Q: A tryptophan sits between proline and cysteine in the Cys-Pro-Trp-Cys motif of this bacterial glutaredoxin. How does a nanobody approach it?

Target: MTVKVYSTKTCPWCVKVKEYLDSLHVAFDEVDVSADREAAMELVKKTKQMGVPVTQIEDRFIVGYDPGSLETCLREAGLL

Starting nanobody: QVQLQESGGGLVQPGGSLRLSCIASGRTSSIYEMGWFRQVPGKERTFVSGIYFENDLTYYVNSVKGRFTISRDRAKNTVYLQMNSLKPEDTAVYYCAALSGDREGAYWGQGTQVTVSS

Predicted structure:
């Protein structure tokens, strides 16, 4: 799967990212970083930033709820 | 709104230890993660460590892993950074940050200076 959403269950902005991707009919895998320390550590290595949500589209990581960057990256990846 | 107050900075010799504290006040019920960043003059602020409030899972940048420990006291709305085996390279202003469902982007404290020097 070329789209992953790093999230936690209680993160409000993670819910918004997932709803946005659903509204675009974009399939994604979820990675619960609160349940997977290795995933959490890898995420900080890639982004150098704190927190979720983070959306991985191919090799690109979008930090936070950012519909503009999400749309741009999805179009460049041919997923829209 | 959320206010963050850091404390615990100071001057310490290489190999020494410091414990930073960050007290969150205001509308704290929507905070879901807190963490620490640091900034050297003339450089951008960089991530140090974070803690997810859902289950207290902690994570660290590689340069501090094994030396720094983030923790929190839920009853006091306080997050700590225990810094051991300090090196001159750890010299920076340390900022507390909080992520909350009530706004996009992080809340920031004003910073506390940590200086590691002989």
């Amino acid at each position: 799967m070329t789209v992953k959403v790093y999230s936690t269950k209680t993160c409000p902005w993670c819910v918004k990212v997932k709803e946005y991707l659903d509204s675009l009919h974009v399939a994604f895998d979820e990675v619960d970083v609160s349940a997977d320390r290795e995933a959490a550590m890898e995420l900080v290595k890639k982004t150098k930033q704190m927190g979720v949500p983070v959306t991985q589209i191919e090799d690109r990581f979008i930090v936070g709820y950012d519909p503009g960057s999400l749309e741009t990256c999805l179009r460049e990846a041919g997923l829209l | 709104q959320v206010q963050l107050q850091e404390s615990g900075g100071g001057l310490v010799q290489p190999g020494g230890s410091l414990r930073l504290s960050c007290i969150a006040s205001g509308r704290t019920s929507s905070i879901y993660e807190m963490g620490w960043f640091r900034q050297v003059p003339g450089k951008e602020r960089t991530f140090v460590s974070g803690i997810y409030f859902e289950n207290d899972l902690t994570y660290y940048v590689n340069s501090v892993k094994g030396r720094f420990t983030i923790s929190r006291d839920r009853a006091k709305n306080t997050v700590y950074l225990q810094m051991n085996s300090l090196k001159p390279e750890d010299t920076a202003v340390y900022y507390c940050a909080a992520l909350s469902g009530d706004r996009e982007g992080a809340y920031w404290g004003q910073g506390t200076q940590v200086t590691v020097s002989s």

A: Its CDR3 meets the target's Trp13, CDR2 follows the stretch from Val33 to Arg37, and framework phenylalanines flank Met50. Numbering is sequential along each chain, not an antibody scheme. All structures and outcomes here are computed, not measured.

Q: Mutations are always in the binder, and each variant is compared with the template, the best design so far. Is predicted binding up, down or flat after Y52H+L99N+G101Y+E104Q?

A: Sharply up, making this the template. In CDR3, Tyr101 fills space that glycine left empty, hydrogen-bonding to the target's Thr8 and Thr10 and lying against Cys11 and Pro12. Gln104 keeps the target's Trp13 and adds Gly64 and a hydrogen bond to the Tyr65 backbone. His52 trades the target's Thr8 for Ser34, and Asn99 trades Met50 for Gly51. No single mutation can take the credit.

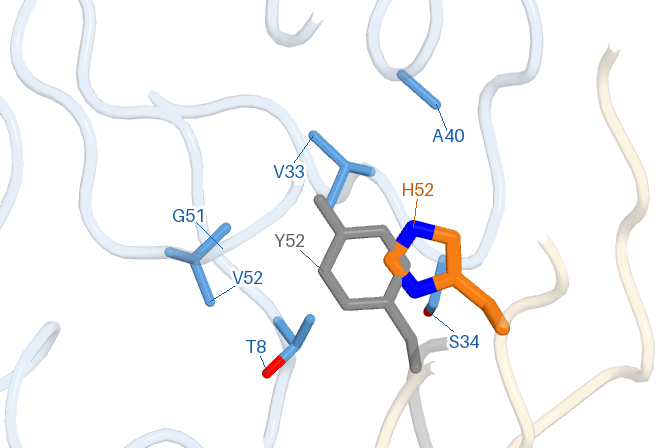
Y52H near the target's Thr8, Val33 and Ser34, with the old side chain gray, the new one orange and target residues blue. These views use one predicted model apiece and draw its polar contacts as dashes; the discussion ignores those that don't recur across predictions.

Q: What affinity change is expected for Y101W+R103K?

A: A decrease. Tryptophan still covers the target's Cys11 and Pro12 but loses the hydrogen bonds to Thr8 and Thr10. That seems the likelier cost, since Arg103 only grazed the target before lysine replaced it.

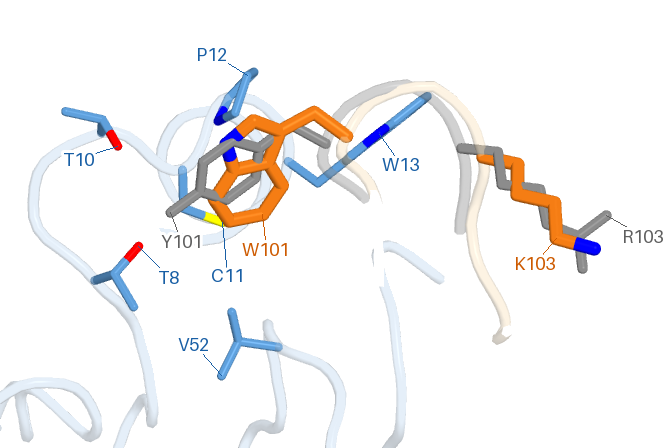
Y101W and R103K, with the target's Thr8 and Thr10 through Trp13.

Q: How does Y59F rate in the predictions?

A: Very harmful, most likely. This CDR2 ring keeps the target's Ala40 and Met41 but exchanges Arg37 for Met50. Losing the hydroxyl may reposition it, though the contacts don't explain so large a drop.

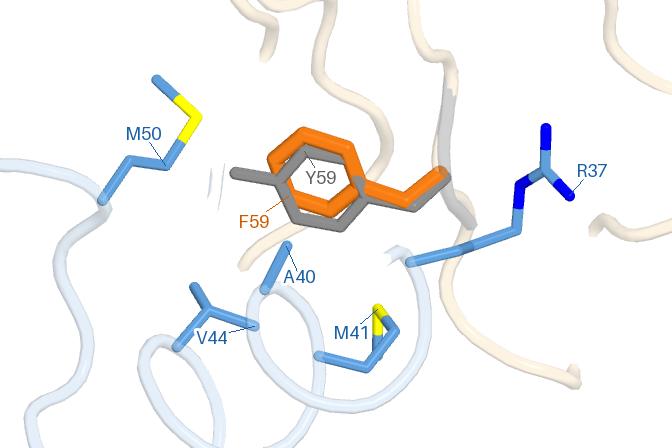
Y59F beside the target's Arg37, Ala40, Met41 and Met50.

Q: Which way does modelled binding move with M34K+H52W+E54D+L57D?

A: Steeply downward, with no reliable binding arrangement emerging. Leu57 lay along the target's Ser34 through Arg37, where aspartate would bring a charge near Asp36. Lys34 may also disturb the nanobody's core, but the cause is unresolved.

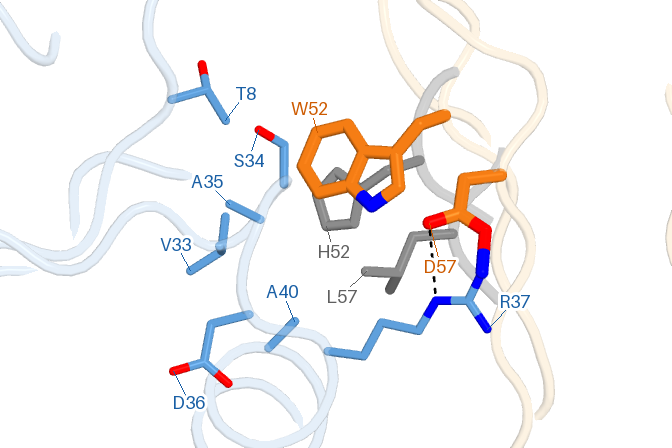
L57D and H52W, with the target's Val33 through Arg37.

Q: Up, down or flat for Y32P+T58A+Y59L+Y101I?

A: Down, by prediction. Proline in CDR1 gives up Tyr32's hydrogen bond to the target's Val52 backbone, and Ile101 retains only Pro12. Ala58 loses a backbone hydrogen bond to the target's Arg37, while Leu59 keeps tyrosine's neighbors. The lost polar contacts plausibly add up.

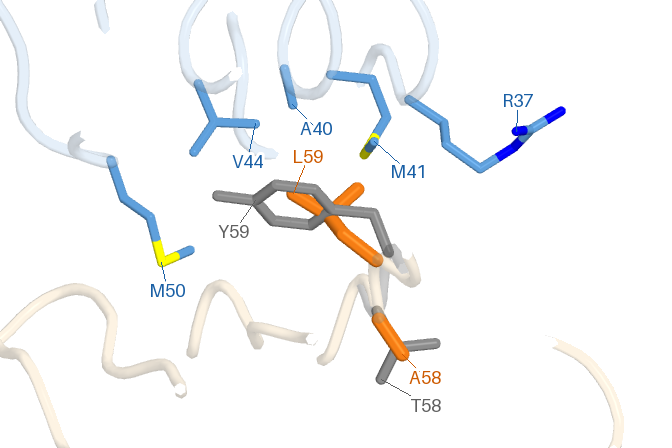
Y59L and T58A near the target's Arg37, Ala40 and Met41.

Q: What is the expected affinity change for R103L?

A: None to speak of, so the template stays. Arginine merely brushes the target's Trp13 and leucine makes no lasting contact, so there seems little to lose.

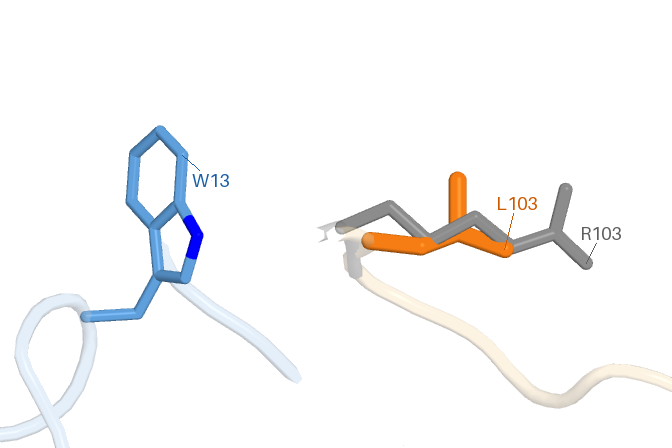
R103L with the target's Trp13.

Q: How would you rate N99T?

A: Beneficial to predicted binding, and it is carried forward. Threonine keeps the target's Gly51 and adds Met50, whose nonpolar side chain may suit its methyl group. The binder's Tyr59 also gains the target's Val44, though Phe47 loses Met50.

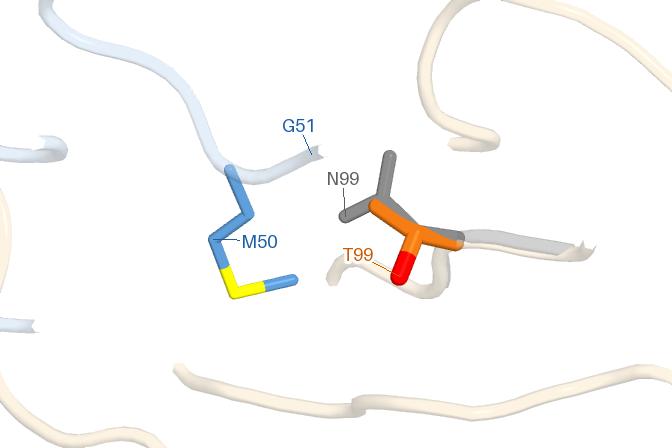
N99T beside the target's Met50 and Gly51.

Q: In which direction does T28A+E33V+H52Y move computed binding?

A: Upward, giving a new template. Valine replaces a charged side chain against the target's Met50, probably a better chemical match. The restored Tyr52 keeps the target's Val33 and Ser34 and hydrogen-bonds to the Met50 backbone. Position 28 stays off the interface, and the individual contributions are unknown.

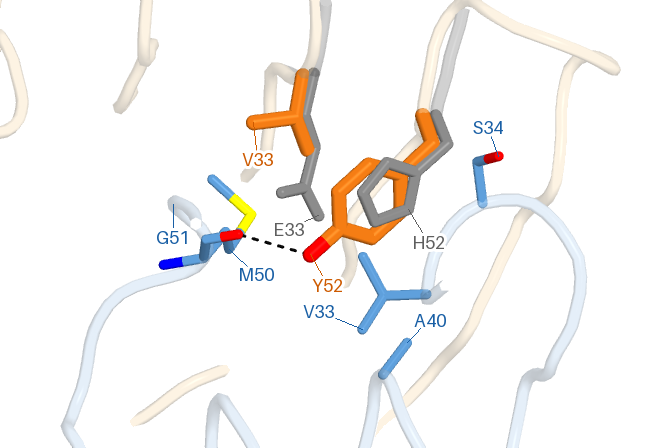
H52Y and E33V, with the target's Val33, Ser34 and Met50.

Q: Is predicted binding up, down or flat after V33M+E54K+L57I+Y101H?

A: Far down. Met33 still meets the target's Met50, but Lys54 leaves Lys9, perhaps through like-charge repulsion. Ile57 scarcely reaches the stretch leucine covered, and His101 hydrogen-bonds to the target's Thr10 while losing Thr8 and Cys11.

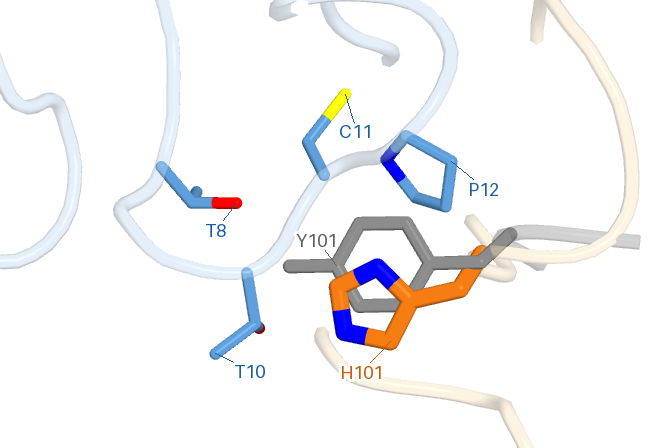
Y101H with the target's Thr8, Thr10, Cys11 and Pro12.

Q: What should be expected of affinity with Y32L+E54Q+R103W?

A: A large decrease. Leu32 touches the target's Thr8 but cannot supply tyrosine's hydrogen bond to the Val52 backbone. Gln54 swaps the target's Lys9 for a hydrogen bond to Thr10, and Trp103 finds no steady partner. The binder's Tyr101 also loses its bond to Thr8, so the damage may spread between loops.

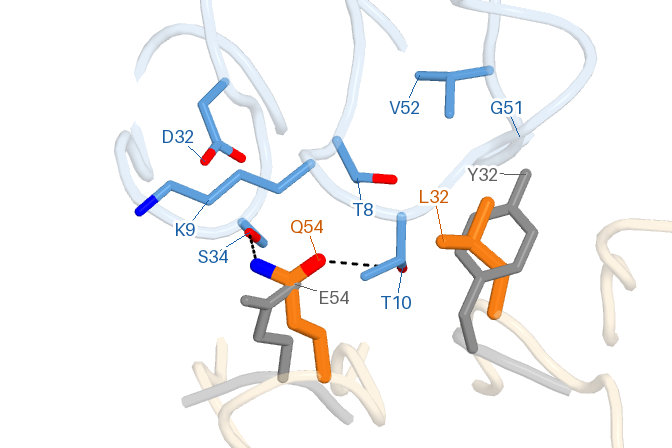
E54Q and Y32L near the target's Thr8, Lys9, Thr10 and Val52.

Q: Rate V33L+E54M+Y101H as a change to modelled binding.

A: Strongly harmful. Leu33 keeps the target's Met50, but Met54 leaves Lys9 and the binder's Tyr52 loses its bond to the Met50 backbone. His101 hydrogen-bonds to the target's Thr10 but misses Thr8, perhaps because it is shorter than tyrosine.

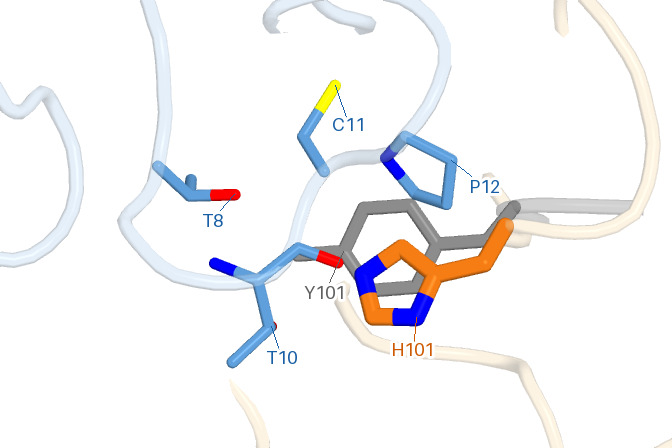
Y101H against the target's Thr8 and Thr10 through Pro12.

Q: Which way does the prediction go for Y32W+M34Y+E54H+Y59L?

A: Far downward. Trp32 touches the target's Val52 without the backbone hydrogen bond, His54 leaves Lys9, and Leu59 falls short of Val44. Tyr34, like methionine, hardly meets the target. Nonpolar bulk apparently does not make up for these losses.

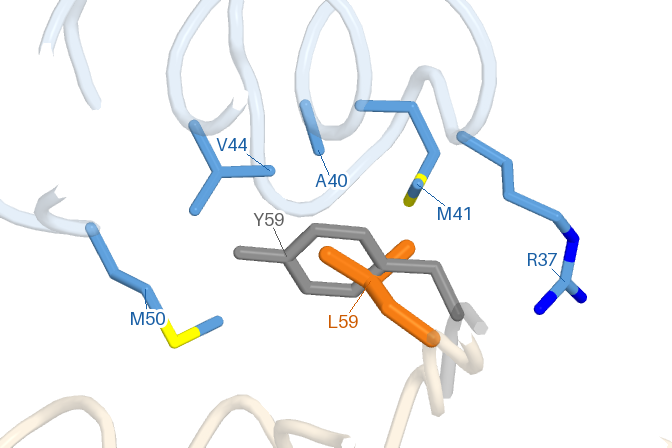
Y59L with the target's Arg37, Ala40, Met41 and Val44.

Q: Up, down or flat after V33L+E54Q+Y101E?

A: Well down in the model. Glu101 keeps the target's Pro12 and gains a backbone hydrogen bond to Trp13, but loses Thr8, Thr10 and Cys11. Gln54 turns from the target's Lys9 to Ser34. Leu33 holds Met50, yet the binder's Tyr52 again loses its bond there, hinting at crowding.

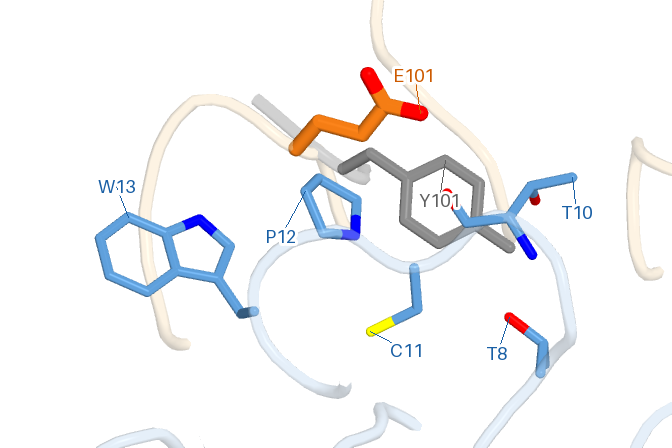
Y101E near the target's Thr8, Thr10, Pro12 and Trp13.

Q: What affinity change is expected for L57I+Y101L?

A: A large decrease. Ile57 holds only the target's Ser34, giving up Ala35 through Arg37, so side-chain branching may matter here. Leu101, with neither ring nor hydroxyl, loses the bond to the target's Thr8 and just skims the cysteine motif.

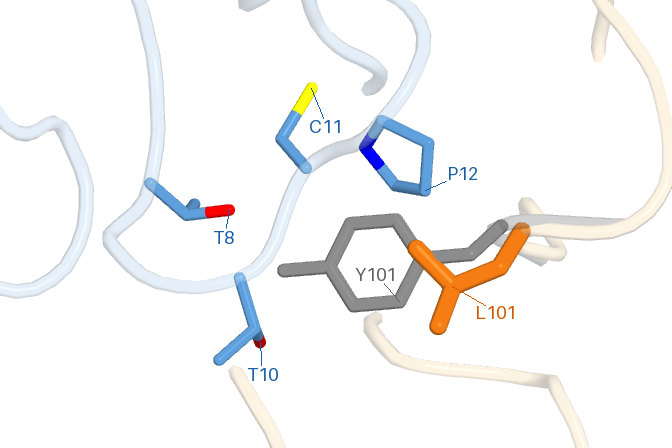
Y101L with the target's Thr8, Thr10, Cys11 and Pro12.

Q: How does T99N+R103E rate?

A: Beneficial in the prediction, and it becomes the template. The contacts don't show why: position 99 still touches the target's Gly51, and position 103 still grazes Trp13. Since threonine beat asparagine earlier, the charge reversal may be responsible, but the background has changed and Glu103 is not isolated.

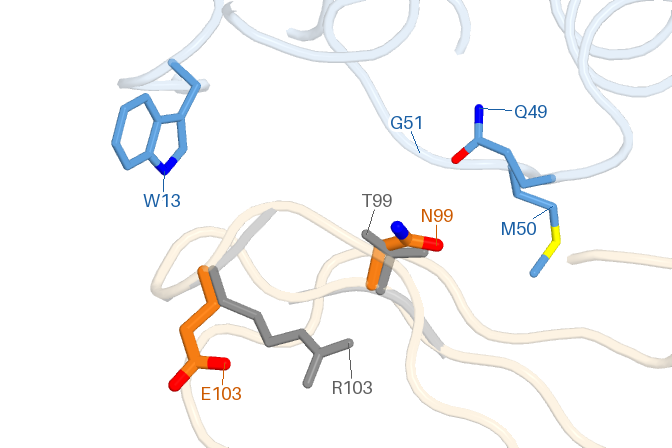
T99N and R103E, with the target's Trp13, Met50 and Gly51.

Q: For G35A+Y52W+E54S+D102P, which way does computed binding go?

A: Sharply downward. Trp52 hydrogen-bonds to the target's Val33 backbone in place of Met50's, and Ser54 loses Lys9 and a hydrogen bond to Ser34. Ala35 gains the target's Met50 and Pro102 a backbone bond to Trp13, apparently too little to compensate.

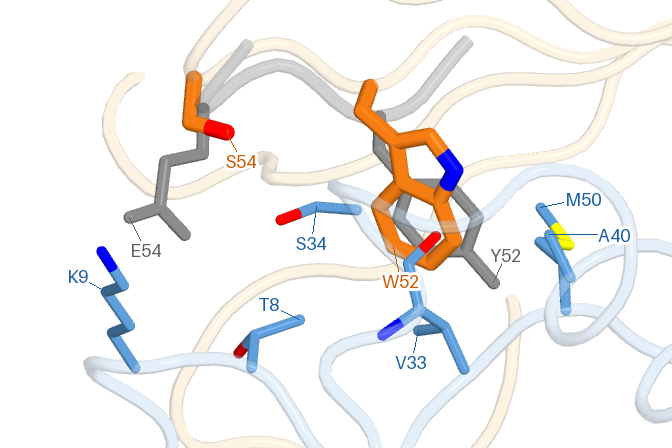
Y52W and E54S near the target's Lys9, Val33, Ser34 and Met50.

Q: Which design comes out best overall?

A: The template carrying T28A+E33V+L99N+G101Y+R103E+E104Q relative to the start. It is predicted to bind far better, with a confidently modelled interface.

Final nanobody: QVQLQESGGGLVQPGGSLRLSCIASGRASSIYVMGWFRQVPGKERTFVSGIYFENDLTYYVNSVKGRFTISRDRAKNTVYLQMNSLKPEDTAVYYCAANSYDEQGAYWGQGTQVTVSS

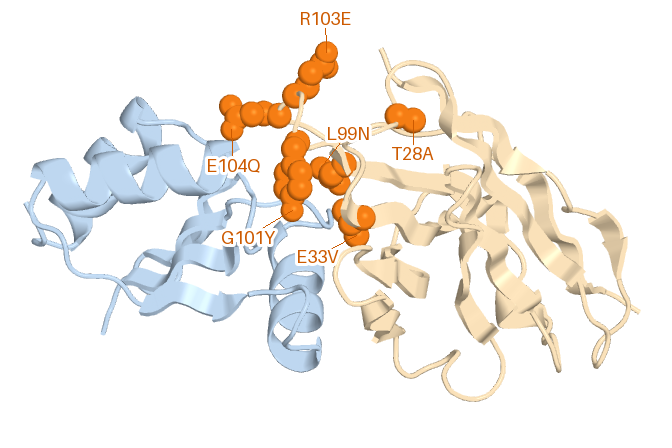
The final complex, with the target pale blue, the binder pale orange and side chains that differ from the start as orange spheres.

Q: What does this target want from a binder?

A: The predictions favor tyrosines that combine ring contact with hydrogen bonding: Tyr101 at the target's Thr8 and cysteine motif, Tyr32 at the Val52 backbone, and Tyr52 at the Met50 backbone. They also favor Tyr59 along the target's Arg37 to Val44 helix, where even phenylalanine is costly.

The target's Met50 appears to suit nonpolar neighbors, namely the binder's Val33, Phe37 and Phe47. The best design also has Leu57 along the target's Ser34 to Arg37, Glu54 by Lys9, Gln104 at Trp13 and Tyr65, and a small polar residue at 99 by Gly51. Position 103 makes little contact and accepts leucine or glutamate.

The predictions argue against replacing Tyr32, Glu54, Leu57, Tyr59 or Tyr101, enlarging Val33, or putting tryptophan at 52. Apart from Y59F, those warnings rest on combined mutations, so each one alone is less certain.